Biochemist: The target is a STAS-like domain-containing protein from Legionella.

Target sequence: MTSFKINLKDMIASEPSRASAVNIRKEILNLLKVYDTVQLDLKNVNFTPSVADEIIGVLATELGAVIFKQKIHLINVSESQKALMSHVVARRLINSEKSFHKL

Starting nanobody, numbered sequentially along the chain: QVQLQESGGGLVQAGGSLRLSCATSTHLSSILFAAWFRQAPGKEREFVAVLDLYEDDTDYANSVKNRFTISRDNAKNTVYLQMNSLKPEDTAVYYCAANDADLDLILNGVFTNWGQGTQVTVSS

The predicted pose of the binder on its target:
Amino acid sequence: MTSFKINLKDMIASEPSRASAVNIRKEILNLLKVYDTVQLDLKNVNFTPSVADEIIGVLATELGAVIFKQKIHLINVSESQKALMSHVVARRLINSEKSFHKL
Amino acid sequence: QVQLQESGGGLVQAGGSLRLSCATSTHLSSILFAAWFRQAPGKEREFVAVLDLYEDDTDYANSVKNRFTISRDNAKNTVYLQMNSLKPEDTAVYYCAANDADLDLILNGVFTNWGQGTQVTVSS
């Protein structure tokens, strides 16, 4: 078994909240116990910054950059989503790295 | 690759002011974070200031808070560090750093684009 695809719109389509975002992240982590990779299909997903951070930003921190790049594949990403995803990941990695907050 | 060029370093007396500039080879809209680091002789490089260009937020090391201000000029593709009330302890080589707005590059290293540094010397 190599990959599982999540249609993220189906998981967020109702009232998105930080709590529902936490549950989505936990499901991704559970799927990685069985599959080598998880594809996150972002087609037609409207992220708030807080939901994007809770799903993607925190996931990058929990896996670390190397594992995240290896195992999490974002597909159907719009330019605005790419900017938002890049921002929440960069912010989390800056905060967790010794270059910013360990001073 | 984004290229960064610092300028504005020099010799200044304690209590004085200096403004550092970091010119980027790309539009600032393609950059998510810009930062200043410094390294004094015999010390590790340390964080000074960061500007979140996406959210327009700033943060500072405690040692420089309320004395230093990071800012930008989008028309000039330049990030600045205004340094006021300078102390001899601020003597260091100052480096500008930035990332690209590209997730794959960010995952390889958040600040992979660095300038060559500019010397700031604060005399008593």
């Amino acid at each position: 078994m190599t990959s599982f695809k999540i249609n993220l719109k189906d998981m967020i389509a109702s009232e998105p909240s930080r709590a529902s975002a936490v549950n989505i992240r936990k499901e991704i982590l559970n799927l990685l116990k069985v599959y080598d990779t998880v594809q996150l299909d972002l087609k037609n997903v409207n992220f708030t910054p807080s939901v994007a951070d809770e799903i993607i930003g925190v996931l990058a921190t929990e896996l670390g950059a190397v594992i995240f790049k290896q195992k999490i594949h974002l597909i159907n990403v719009s330019e605005s989503q790419k900017a938002l995803m890049s921002h929440v990941v960069a912010r989390r990695l800056i905060n967790s790295e010794k270059s910013f907050h360990k001073l | 690759q984004v290229q960064l060029q610092e300028s504005g370093g020099g010799l200044v007396q304690a209590g004085g002011s200096l403004r550092l500039s970091c010119a980027t080879s790309t539009h600032l809209s393609s950059i998510l974070f810009a930062a200043w680091f410094r390294q004094a002789p015999g010390k590790e490089r340390e964080f000074v200031a960061v500007l979140d260009l996406y959210e327009d937020d700033t943060d500072y090391a405690n040692s420089v808070k309320n004395r230093f201000t990071i800012s930008r000029d989008n028309a000039k593709n330049t990030v600045y560090l205004q340094m006021n009330s300078l102390k001899p302890e601020d003597t260091a080589v100052y480096y500008c750093a930035a990332n690209d707005a590209d997730l794959d590059l960010i995952l390889n290293g958040v600040f992979t684009n660095w300038g060559q540094g500019t010397q700031v010397t604060v005399s008593s």

Structural biologist: All structures and binding effects here are computed predictions, and none has been checked by experiment.

Biochemist: What does D104→R do in the binder's CDR3?

Structural biologist: It is predicted to be tolerated, and the starting design remains our reference, the best so far. Both aspartate and arginine only graze target K69, which may be why reversing the charge matters little.

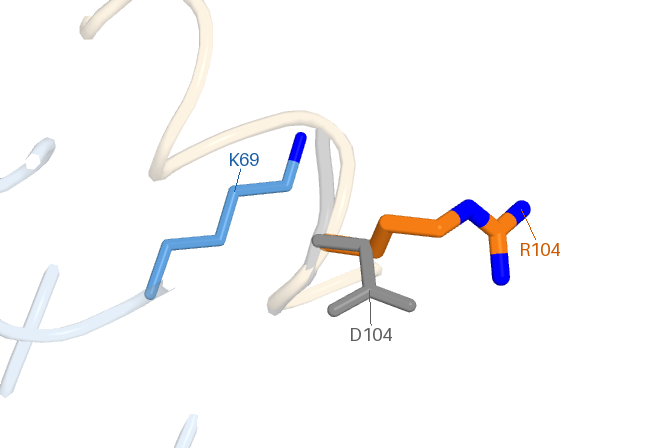
Binder D104→R beside target K69, with the old side chain gray, the new one orange and the target blue. These views use one predicted model apiece and draw its polar contacts as dashes; only those that persist from model to model count as bonds in the text.

Biochemist: And L32→R, in CDR1?

Structural biologist: That is predicted to impair binding severely. The leucine rests against target S86 and H87, whereas the mutant cannot be placed reliably on the target. A long, charged side chain may be a poor replacement for that nonpolar packing.

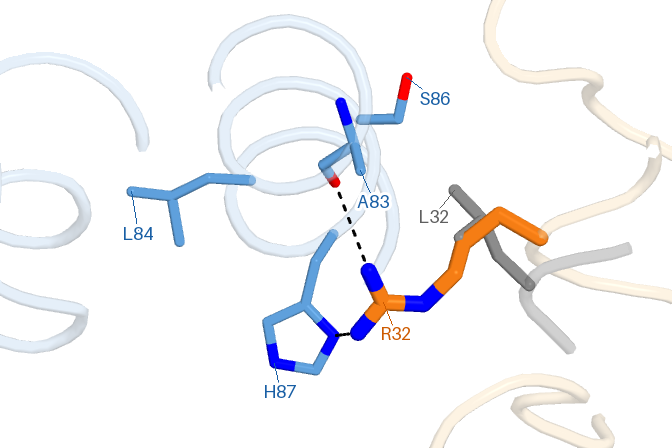
Binder L32→R with target A83, L84, S86 and H87.

Biochemist: What about L32→V?

Structural biologist: It is computed to be unfavorable. Valine keeps the contact with target H87 but loses S86, although binder D102 gains a backbone hydrogen bond to that serine. Leucine's reach seems to matter as well as its hydrophobicity.

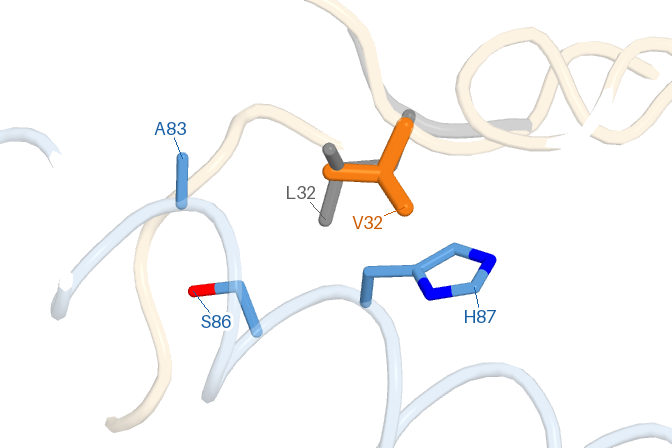
Binder L32→V with target A83, S86 and H87.

Biochemist: How does Y54→F fare in CDR2?

Structural biologist: It is predicted to be neutral and is not kept. Without its hydroxyl, the ring still meets target H87 but leaves A83, suggesting that the A83 contact contributes little.

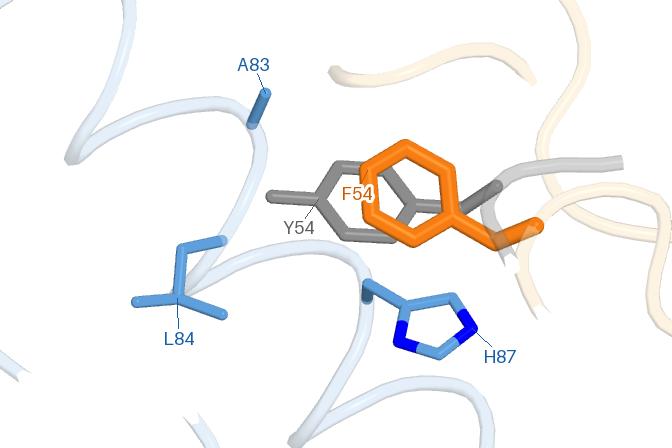
Binder Y54→F with target A83, L84 and H87.

Biochemist: And D102→T, in CDR3?

Structural biologist: This mutation is predicted to impair binding. Either side chain only brushes target S86, and binder A101 gains a backbone hydrogen bond to it, so the contacts do not explain the loss.

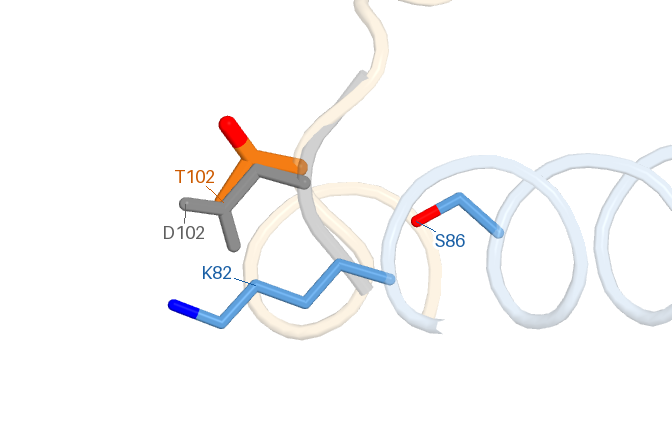
Binder D102→T with target K82 and S86.

Biochemist: What happens with F33→M in CDR1?

Structural biologist: It is predicted to be tolerated, leaving the reference unchanged. Phenylalanine lies across H87, A90, R91 and I94 on a target helix. Methionine retains all but H87, while binder A101 picks up target A83. A long, flexible hydrophobic chain can apparently stand in for the ring.

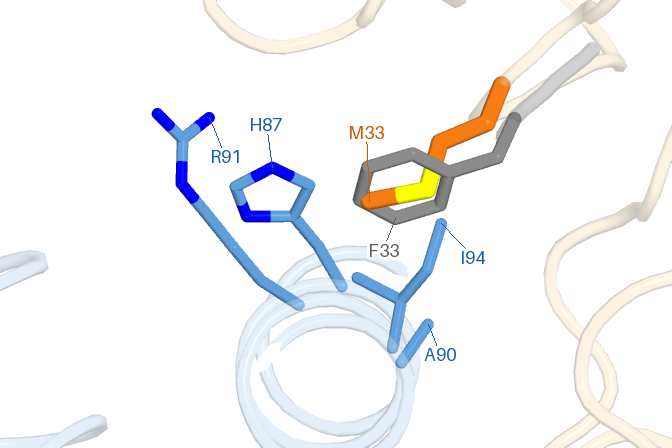
Binder F33→M with target H87, A90, R91 and I94.

Biochemist: And S30→N/A34→V, in the same loop?

Structural biologist: The pair is computed to be neutral and is not carried forward. Neither position makes a lasting contact with the target, before or after.

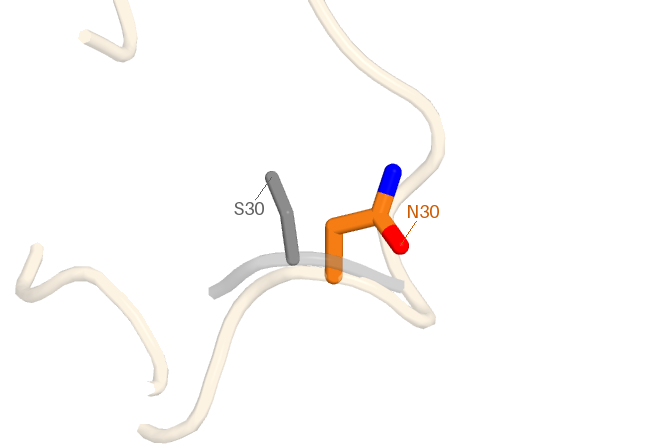
Binder S30→N, with no target residue near enough to show.

Biochemist: What does F33→V do?

Structural biologist: It is predicted to be damaging. Valine touches target I94 but gives up H87, A90 and R91, and new contacts between binder framework R45 and target H101 do not compensate. Taken with methionine, this suggests that position 33 needs enough length to span the helix surface.

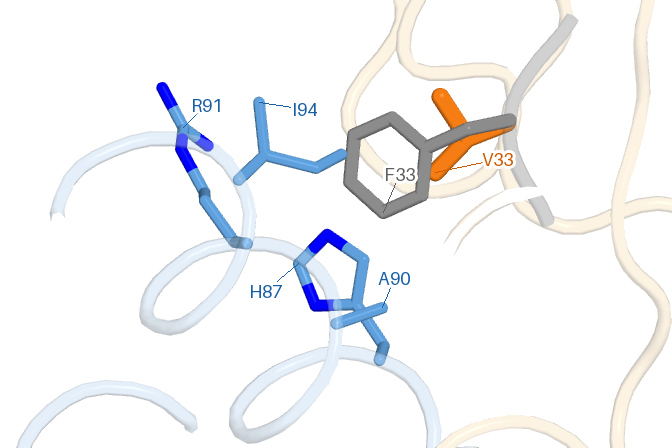
Binder F33→V with target H87, A90, R91 and I94.

Biochemist: How about A101→P/N108→D in CDR3?

Structural biologist: This mutant is predicted to improve binding and becomes the reference. At binder position 108, a hydrogen bond to target K69 becomes a salt bridge. Alanine 101 skims target K82 and S86, and proline skims only S86. Charge pairing may help, as may a stiffer loop, but the mutations come together and neither can take the credit alone.

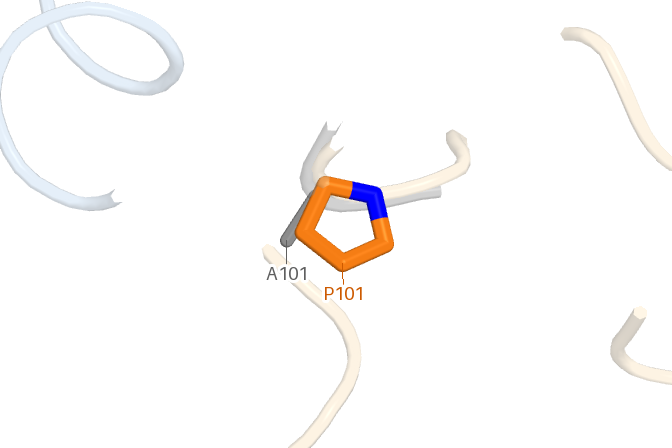
Binder A101→P, with no target residue near enough to show.

Biochemist: And L32→Y/F33→V, in CDR1?

Structural biologist: It is computed to be strongly unfavorable. The original pair covers target S86, H87, A90, R91 and I94, and the mutant has no dependable bound arrangement. Valine alone is already damaging in the starting design, and the bulky tyrosine may add to that.

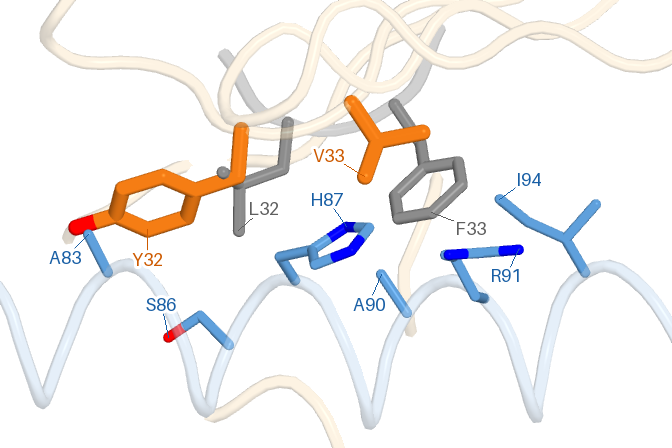
Binder L32→Y/F33→V with target A83, S86, H87, A90, R91 and I94.

Biochemist: What comes of L107→P in CDR3?

Structural biologist: It is predicted to impair binding. Leucine sits against target A65, F68 and K69, whereas proline meets target L93 as the binder shifts. Binder L105 and I106 find new partners, but binder L103 loses target V89 and I106 loses target A90. Proline's short ring and constrained backbone probably cannot hold the loop in the same place.

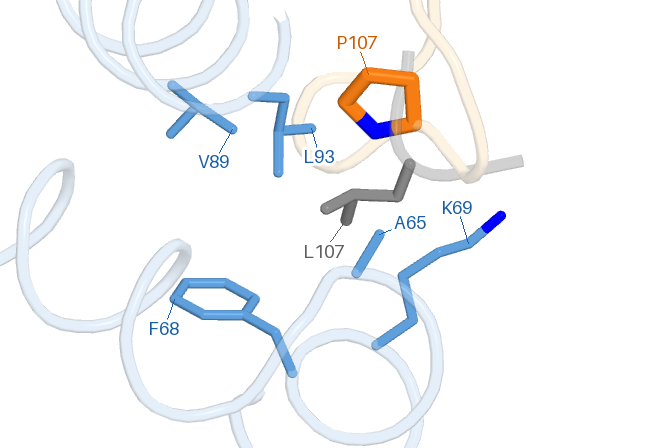
Binder L107→P with target A65, F68, K69, V89 and L93.

Biochemist: And Y54→S/L103→G, across CDR2 and CDR3?

Structural biologist: That is predicted to be highly damaging, and no trustworthy complex emerges. In the reference, binder Y54 touches target H87, while binder L103 leans on target V89 and makes a backbone hydrogen bond to S86. Glycine removes a hydrophobic side chain and may loosen the loop, though its effect cannot be separated from the serine's.

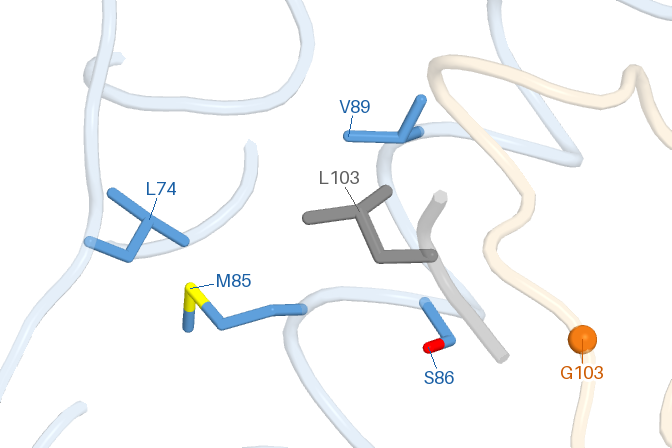
Binder L103→G, overlaid on the reference pose, with target L74, M85, S86 and V89.

Biochemist: What about I106→A in CDR3?

Structural biologist: It is computed to be unfavorable. Isoleucine covers target S86 and A90, but alanine reaches only A90. The binder moves, bringing its L105 onto target F68, M85 and S86 and taking its L103 off target V89. Isoleucine's bulk seems to help seat the loop.

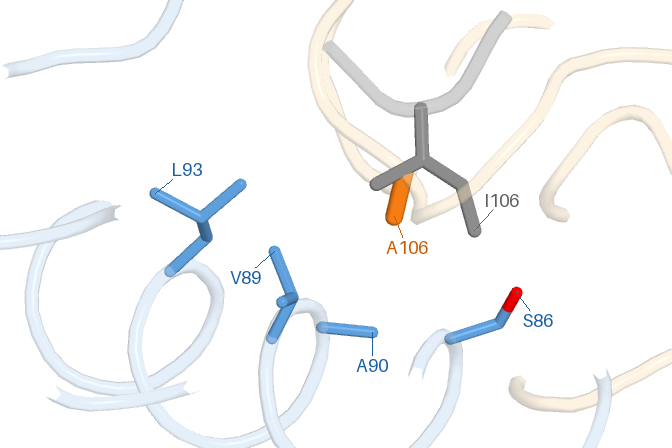
Binder I106→A with target S86, V89, A90 and L93.

Biochemist: And Y54→H, in CDR2?

Structural biologist: It is predicted to be advantageous and joins the reference. Tyrosine touches target H87, whereas histidine has no persistent partner, and binder E55 also leaves H87. Elsewhere, binder V50 gains target I94 and binder F111 gains target L103. The smaller, more polar ring may let other parts settle, but no contact of its own explains the gain.

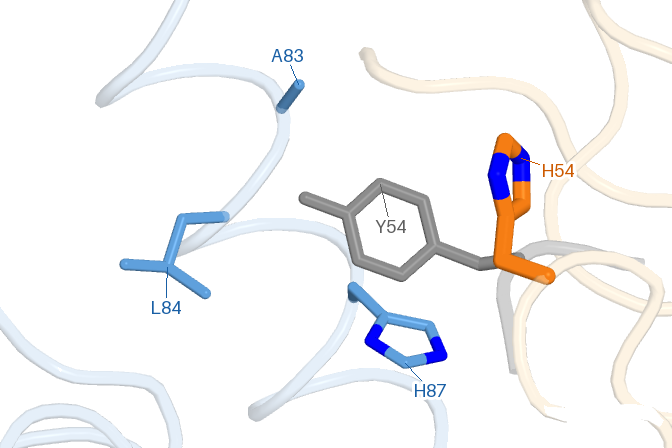
Binder Y54→H with target A83, L84 and H87.

Biochemist: How does D52→S/V110→F fare, in CDR2 and CDR3?

Structural biologist: The pair is predicted to impair binding. In the reference, binder D52 lies against target H87, hydrogen-bonds to it and forms a salt bridge with R91; serine does none of this. At binder position 110, phenylalanine keeps target L93 and I94 but trades target L103 for A90. Binder E55 takes over the polar bonds, yet binder L32 and F33 lose target H87, and binder F37 loses target L103. The missing carboxylate, the added bulk or both could be responsible.

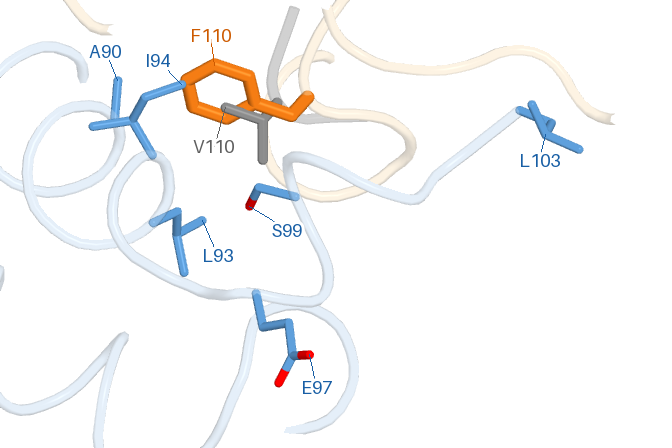
Binder V110→F with nearby target residues, including A90, L93, I94 and L103.

Biochemist: What does D104→E do in CDR3?

Structural biologist: It is predicted to be damaging. The longer glutamate rests on target K69, which aspartate only grazes, while binder F37 and F111 both lose target L103. Length alone is an unlikely cause, since arginine is tolerated here in the starting design. The losses elsewhere may outweigh the closer contact.

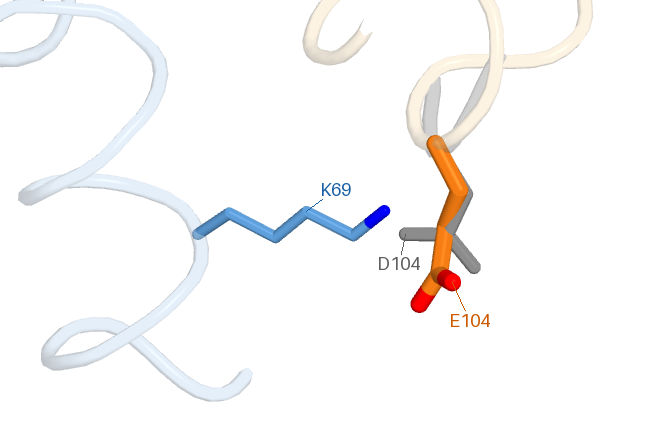
Binder D104→E with target K69.

Biochemist: And D100→T, in the same loop?

Structural biologist: It is computed to be favorable and enters the reference. Neither residue steadily touches the target, and binder F111 loses target L103, so the contacts leave the benefit unexplained. Removing a charge might alter the loop's preferred shape.

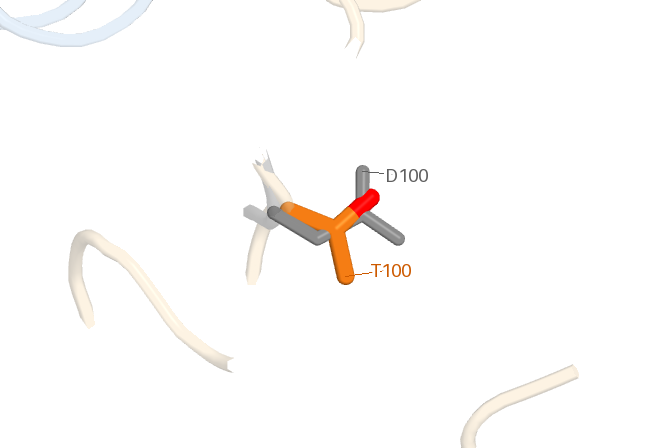
Binder D100→T, with no target residue near enough to show.

Biochemist: What about L107→Y, also in CDR3?

Structural biologist: It is predicted to impair binding greatly. Tyrosine loses leucine's hold on target A65, F68 and K69 and finds no stable substitute. Binder L103 moves against target M85 and S86, giving up V89 and its backbone hydrogen bond to S86. Together with the proline result, this suggests a site suited to leucine's size and aliphatic shape.

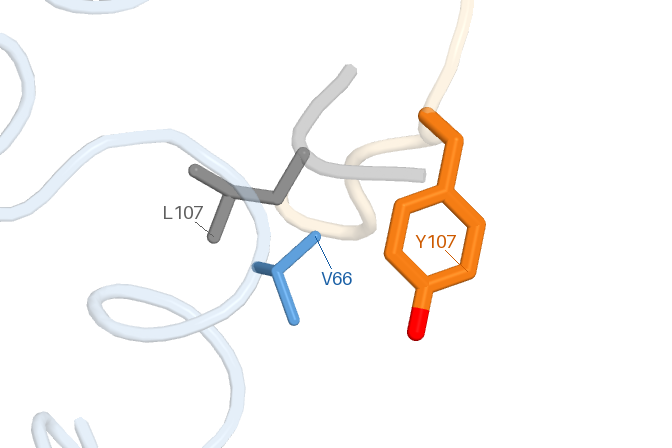
Binder L107→Y near target V66, with the reference binder overlaid on the mutant's pose.

Biochemist: Which design comes out best overall?

Structural biologist: The one carrying Y54→H/D100→T/A101→P/N108→D. It is predicted to bind far better than the start, and its interface is modeled with confidence.

Final sequence: QVQLQESGGGLVQAGGSLRLSCATSTHLSSILFAAWFRQAPGKEREFVAVLDLHEDDTDYANSVKNRFTISRDNAKNTVYLQMNSLKPEDTAVYYCAANTPDLDLILDGVFTNWGQGTQVTVSS

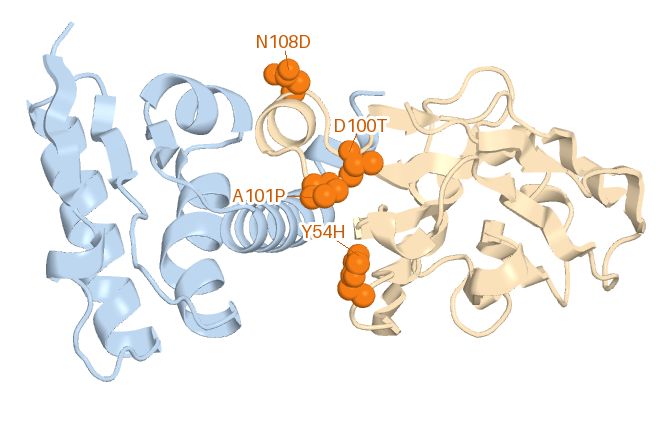
The final complex, with the target pale blue, the binder pale orange and the side chains that differ from the start as orange spheres.

Biochemist: So what does this target want from a binder?

Structural biologist: The predictions favor well-fitted hydrophobic side chains along the target helix from S86 to I94. In CDR1, that means leucine at 32 and a large nonpolar residue, phenylalanine or methionine, at 33. In CDR3, binder L103 sits on target V89, I106 on S86 and A90, V110 on L93 and I94, and F111 on I94. Binder L107 covers the neighboring target patch of A65, F68 and K69, while framework F37 and R45 meet the target's terminal L103.

Around this packing, the favored design has two aspartates with polar partners: binder D52 hydrogen-bonds to target H87, and D108 pairs with target K69. It also has proline at 101, though none of these three positions is changed in isolation. Histidine at 54 and threonine at 100 are each favored without steady target contact.

The predictions argue against shortening binder residues 32, 33 or 106 to small aliphatic side chains, and against arginine at 32 or proline or tyrosine at 107. They also disfavor threonine at 102 and glutamate at 104, so even lightly engaged positions call for care.